Engineer: The starting binder covers one face of the first helix of HVO-0163, an archaeal protein with an N-terminal helix-turn-helix domain.

The target sequence is MLDQFVRGQIYGYVRANPGDCYSSIRNSLELSNGVVTYHLDILETEGFVRAEIEGTHKRFFPVGVKVDPGPLLHRLQQQILALLTDRTGMNQKEIAENLEVSRQLAGYHLGELERRGELESRFWGRFKRYYLVAL

The starting binder is QQSSSSRRRRVSRRLLEMMAGVLAFLIRQGISEREAVEMVAEKQNVSESSARAALRYYEKYLQ

What holds them together?

Analyst: The structures and binding effects here all come from computation, not experiment. The binder's first helix supplies Met18, Val22, Phe25 and Leu26, which cover a largely nonpolar strip including the target's Phe5, Gly8, Tyr11 and Gly12. From its second helix, Met39 and Lys43 also meet the target's Phe5.

Engineer: With that binder as the incumbent, what do Val22His and Leu26Met do?

Analyst: Computed binding goes down. Both original residues lie in the first helix against the target's Phe5, with Val22 also over its Gly8. A polar ring may fit poorly there, but the design has no reliable pose to show which substitution matters.

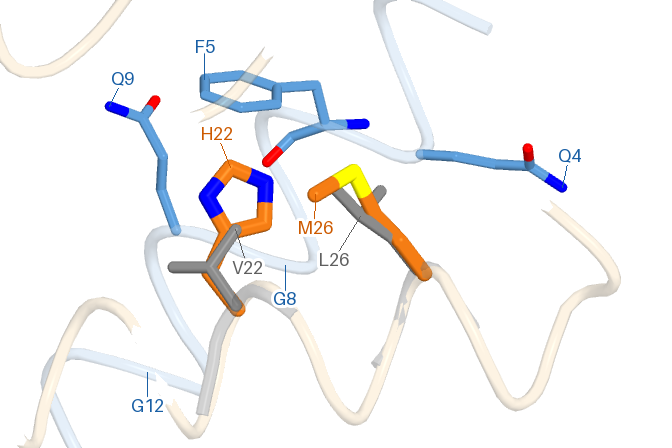
Val22His and Leu26Met on the earlier pose near the target's Phe5 and Gly8, with old side chains gray, new ones orange and target residues blue. The close-ups each come from a single predicted structure, whose polar contacts are dashed; only those that persist from model to model count as bonds in the text.

Engineer: How about Arg13Pro and Glu17Ile, in the same helix?

Analyst: Predicted binding is greatly improved. Arg13 has no stable partner, whereas Pro13 nestles against the target's Leu72, Leu73, Arg116 and Glu118. Ile17 keeps glutamate's contact with the target's Ala16 and adds its Arg15, Pro69 and Leu72. The binder shifts, and its loop residues Arg9, Arg10 and Ser12 engage too. Nonpolar side chains plausibly suit this leucine patch, and proline is comfortable at a helix's start. The pair shares the credit and becomes the incumbent.

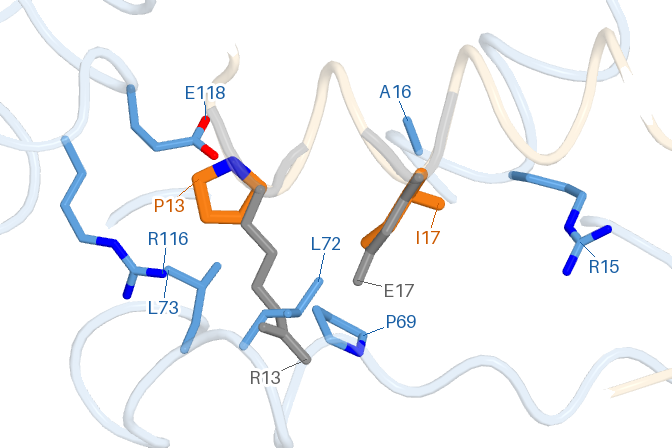
Arg13Pro and Glu17Ile with the target's Ala16, Leu72, Leu73 and Glu118.

Engineer: What follows from Arg14His and Ala24Gly?

Analyst: Computed binding drops sharply. The binder's Arg14 forms a salt bridge with the target's Glu118 and hydrogen bonds to its backbone at Glu118 and Val133. The shorter histidine meets only the target's Ala16 and Asn17, and the pose shifts. Position 24 has no steady contact either way, though glycine could loosen the helix.

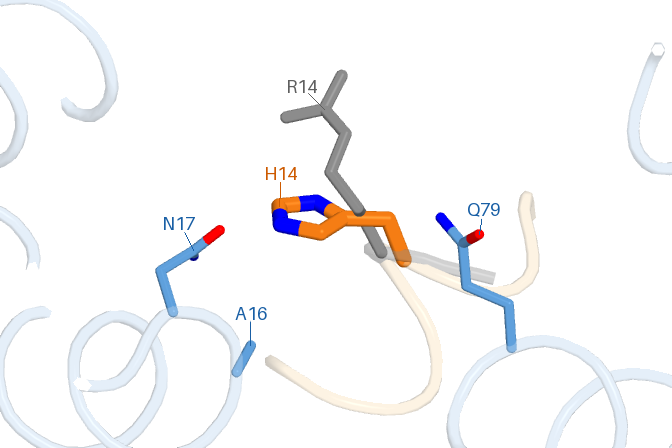
Arg14His near the target's Ala16, Asn17 and Gln79.

Engineer: And Arg10Asn with Gln44Asp?

Analyst: They are predicted to weaken binding. Asparagine gives up the binder loop's hydrogen bond to the backbone of the target's Arg115. In the second helix, Gln44 only grazes the target's Gln9, while Asp44 bonds with its Tyr11 and Arg15. That happens in a different pose, so the new salt bridge is not simply a bonus.

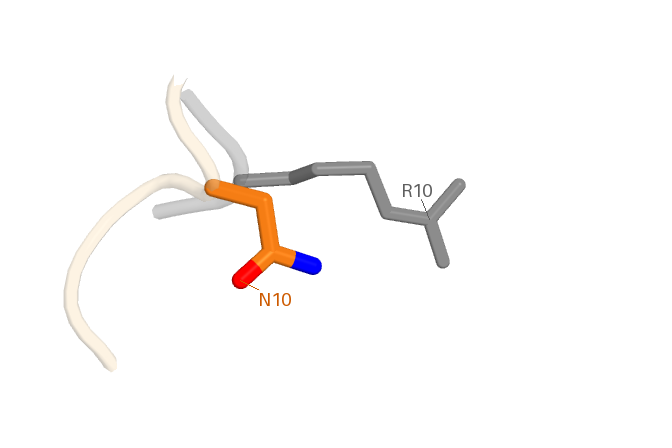
Arg10Asn, with no target residue close enough to be drawn.

Engineer: What about Ala24Glu, Met39Val and Lys43Tyr?

Analyst: Computed binding goes up. Where alanine makes no lasting contact, Glu24 hydrogen bonds to the target's Tyr11 and pairs with its positively charged Arg15. Val39 and Tyr43 stay on the target's Phe5 and add its Met1, with the tyrosine also reaching its Leu2. Charge pairing and wider nonpolar coverage could both help. All three are carried into the new incumbent.

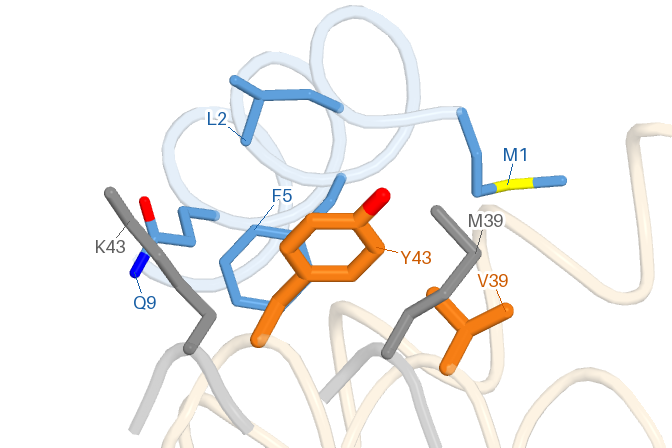
Lys43Tyr and Met39Val with the target's Met1, Leu2, Phe5 and Gln9.

Engineer: Suppose the first helix takes Leu16Phe and Met18Ser.

Analyst: Predicted binding is greatly reduced. Leu16 rests on the target's Leu72, a contact phenylalanine loses as the binder shifts. Met18 spans the target's Gln9, Gly12 and Leu135, while serine merely brushes the surface. One replacement may be too bulky and the other too small.

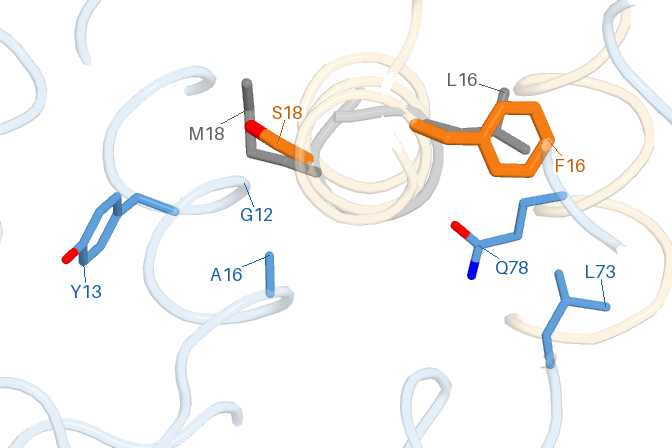
Met18Ser and Leu16Phe near the target's Gly12, Tyr13, Ala16 and Leu73.

Engineer: Do Gln29Asn and Lys60Arg matter?

Analyst: Predicted binding is essentially unchanged, so the incumbent stays. Either amide at the binder's position 29 only skims the target near its Phe48, and neither basic residue at 60, in the third helix, finds a steady partner. Both positions appear peripheral.

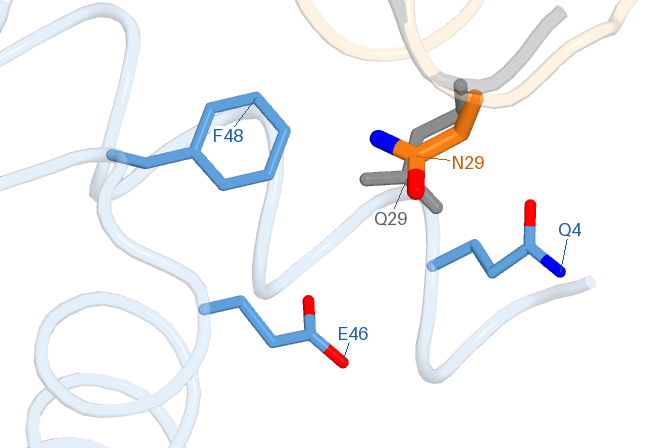
Gln29Asn beside the target's Gln4, Glu46 and Phe48.

Engineer: What happens with Met18Phe and Tyr61His?

Analyst: Computed binding falls. Phe18 keeps methionine's partners and adds the target's Tyr13 and Leu29, but the binder's Arg14 loses hydrogen bonds to the target's backbone. In the third helix, histidine also forfeits Tyr61's contact with the target's Gly70 and Pro71. The extra bulk at 18 may disturb its neighbors, though either substitution could be responsible.

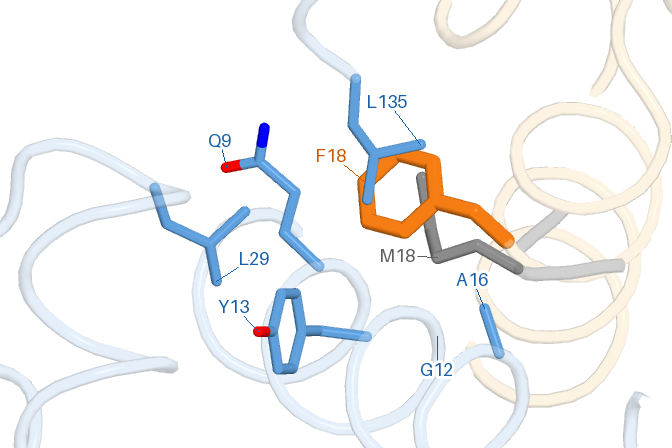
Met18Phe among the target's Gln9, Gly12, Tyr13, Leu29 and Leu135.

Engineer: And Tyr43Phe with Gln44Ile?

Analyst: Computed binding holds about level, and neither is kept. In a different pose, both second-helix residues leave the target's Phe5: Phe43 meets its Arg15 and Val67, and Ile44 its Tyr11 and Phe48. The new nonpolar contacts may offset those lost.

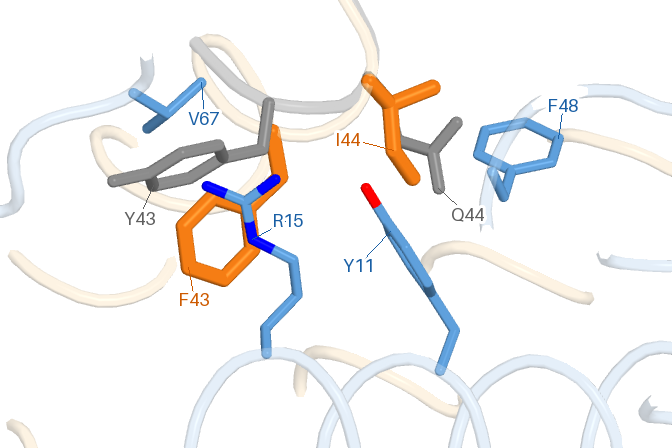
Tyr43Phe and Gln44Ile with the target's Tyr11, Arg15, Phe48 and Val67.

Engineer: How do Tyr43Lys, Tyr57Phe and Lys60Arg fare?

Analyst: They leave predicted binding much the same. Lys43 retains only the target's Phe5. Phe57, lacking a hydroxyl, loses the hydrogen bond to the target's Pro69 backbone and settles against its Leu81, Ala82 and Thr85. Arg60 now bonds to the backbone of the target's Val133, while the binder's Arg10 and Ser12 let go. This shifted pose looks like an even trade, and the incumbent stands.

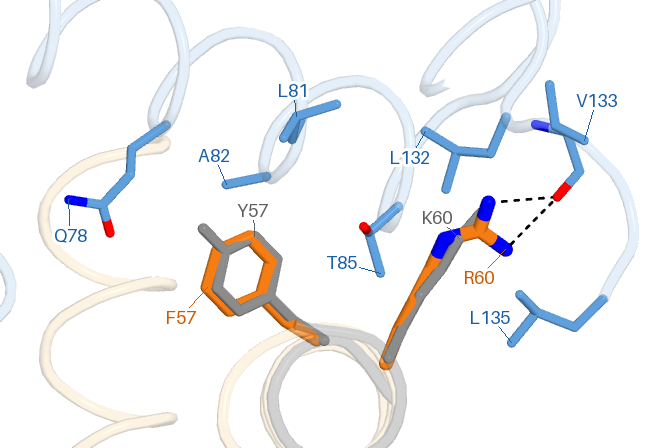
Tyr57Phe and Lys60Arg near the target's Leu81, Ala82, Thr85 and Val133.

Engineer: What of Val22Ile and Tyr43Arg?

Analyst: Predicted binding shows no real change, so neither is adopted. Isoleucine covers the target's Phe5, Gly8 and Gln9 as valine does, suggesting room for another small branched residue. Arg43 keeps only the target's Phe5, so the tyrosine's wider reach seems dispensable.

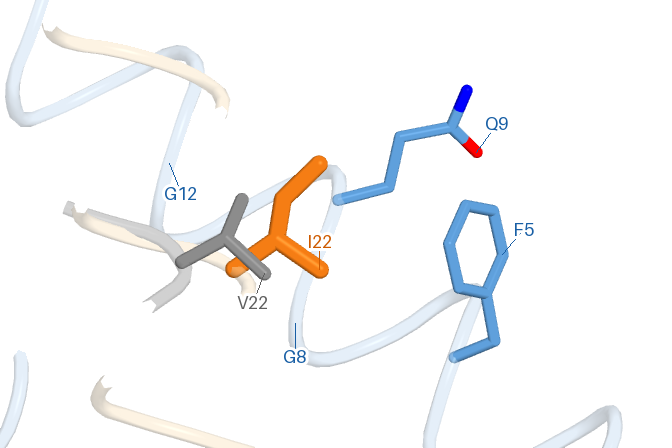
Val22Ile over the target's Phe5, Gly8, Gln9 and Gly12.

Engineer: Consider Arg28His and Ile31Ala.

Analyst: They are predicted to weaken binding greatly. Late in the first helix, His28 still touches the target's Phe48 but lacks arginine's hydrogen bond to its Tyr11. In the following loop, alanine loses Ile31's contact with the target's Met1. Both replacements are shorter, so lost reach is a plausible cause.

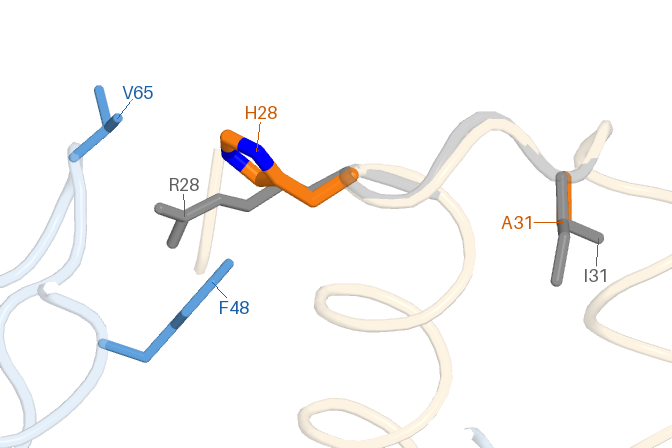
Arg28His and Ile31Ala near the target's Phe48 and Val65.

Engineer: What do Val39Phe and Gln44Lys bring?

Analyst: Computed binding goes down steeply. Phe39 meets the target's Met1 and Phe5 just as valine does, and Lys44 exchanges the target's Phe5 for hydrogen bonds to its Gln9 and Leu135. Elsewhere, the binder's Arg14 and Arg28 each lose a hydrogen bond. Crowding by the ring is possible, but the local contacts do not explain so large a drop.

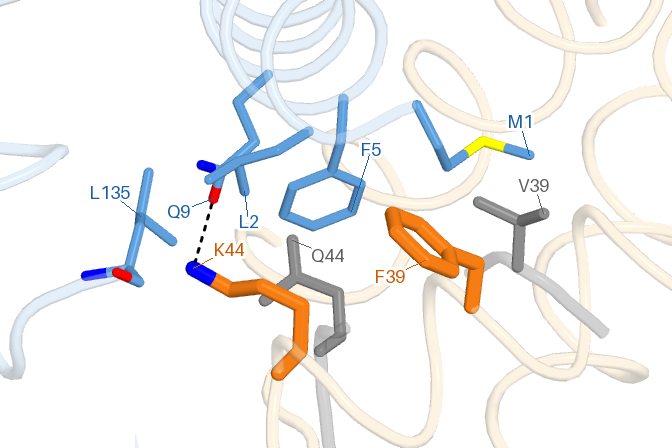
Gln44Lys and Val39Phe with the target's Met1, Phe5, Gln9 and Leu135.

Engineer: And Arg14Lys, Gln44Glu and Tyr57Phe?

Analyst: Predicted binding is reduced. Lysine keeps the charge but loses Arg14's whole network around the target's Glu118, touching only its Gln79 in a shifted pose. Glu44 adds a hydrogen bond to the target's Gln9, and Phe57 again moves to its Leu81. Since Phe57 is tolerated in an earlier design and His14 also accompanies a decline, I suspect arginine's branched, hydrogen-bonding tip matters.

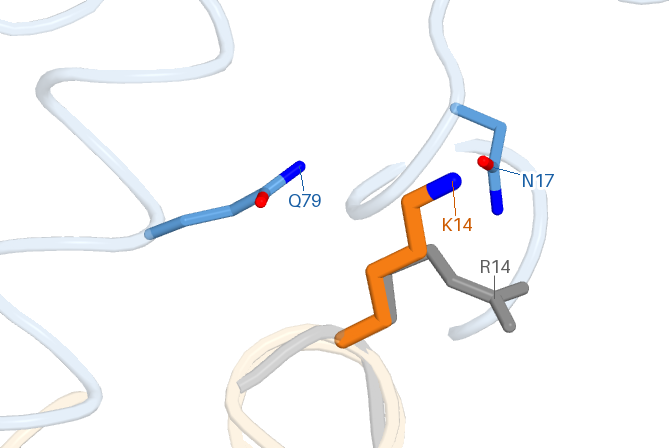
Arg14Lys near the target's Asn17 and Gln79.

Engineer: How about Leu16Lys and Tyr43Met?

Analyst: Computed binding falls a long way. The pose shifts, Lys16 loses the target's Leu72, and Met43 leaves its Phe5 to graze its Tyr11. Position 43 accepts several other residues, whereas both replacements of Leu16 accompany large losses, which suggests that leucine's fit matters.

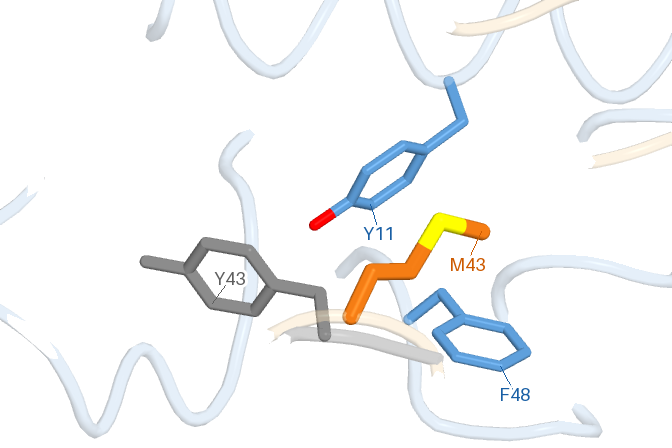
Tyr43Met near the target's Tyr11 and Phe48.

Engineer: What is the effect of Ile17Phe, Phe25Ile and Tyr43Arg?

Analyst: Predicted binding is strongly reduced, and no trustworthy pose emerges. In the incumbent, Ile17 sits against the target's Ala16 and Leu72, and Phe25 fills a site lined by its Arg7, Gly8, Tyr11, Leu43 and Phe48. With Arg43 tolerated earlier, the likelier causes are crowding at 17, underfilling at 25, or both.

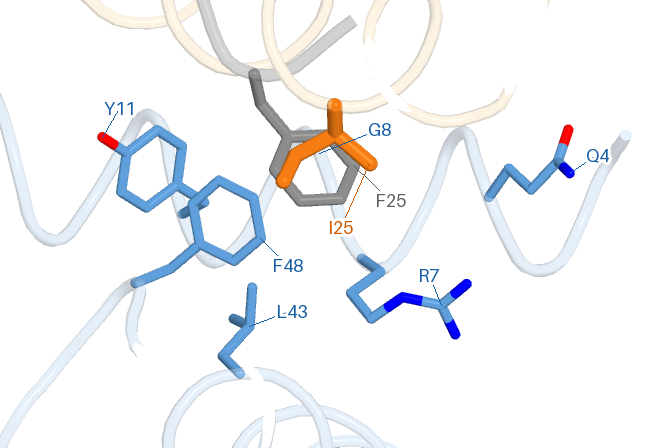
Phe25Ile among the target's Arg7, Gly8, Tyr11, Leu43 and Phe48.

Engineer: And Arg9Lys with Ile17His?

Analyst: These are predicted to weaken binding. Lysine loses the binder loop's hydrogen bond to the backbone of the target's Ala134. As the pose shifts, His17 leaves the target's Ala16 and Leu72 for its Met1. Like the phenylalanine design, this hints that a ring suits position 17 poorly, though neither isolates it.

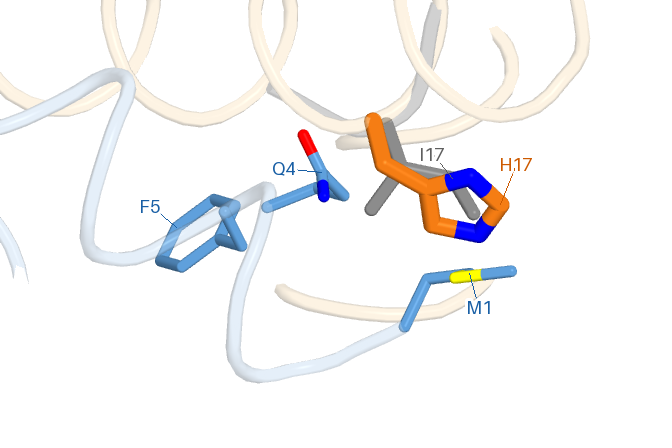
Ile17His near the target's Met1, Gln4 and Phe5.

Engineer: Which design is best overall?

Analyst: The incumbent carrying Arg13Pro, Glu17Ile, Ala24Glu, Met39Val and Lys43Tyr. Its predicted binding is greatly improved over the start, with a confidently modelled interface.

Its sequence is QQSSSSRRRRVSPRLLIMMAGVLEFLIRQGISEREAVEVVAEYQNVSESSARAALRYYEKYLQ

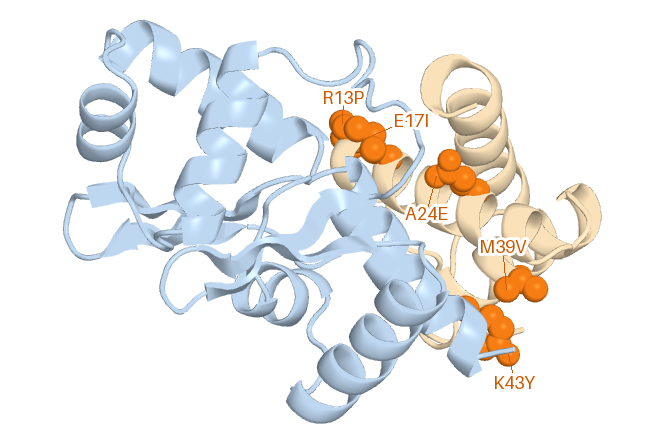
The final complex, with the target pale blue, the binder pale orange and side chains that differ from the start as orange spheres.

Engineer: So what does this target want from a binder?

Analyst: The predictions favor a first helix that covers two nonpolar areas, although grouped substitutions make each position's role an inference. Pro13, Leu16 and Ile17 suit the patch around the target's Leu72 and Leu73. Along the target's first helix, the preferences are flexible methionine at binder position 18, valine or isoleucine at 22 and an aromatic ring at 25, with Ile31 and Val39 covering the target's Met1.

Among polar contacts, the predictions favor Arg14 against the target's Glu118, Glu24 against its Arg15, Arg28 against its Tyr11, and Arg9 and Arg10 reaching its backbone. Binder positions 29, 43 and 60 look more forgiving. The changes to avoid are shortening those arginines, shrinking residues 18, 25 or 31, putting rings at 16, 17, 18, 22 or 39, and adding charge at 16 or 44.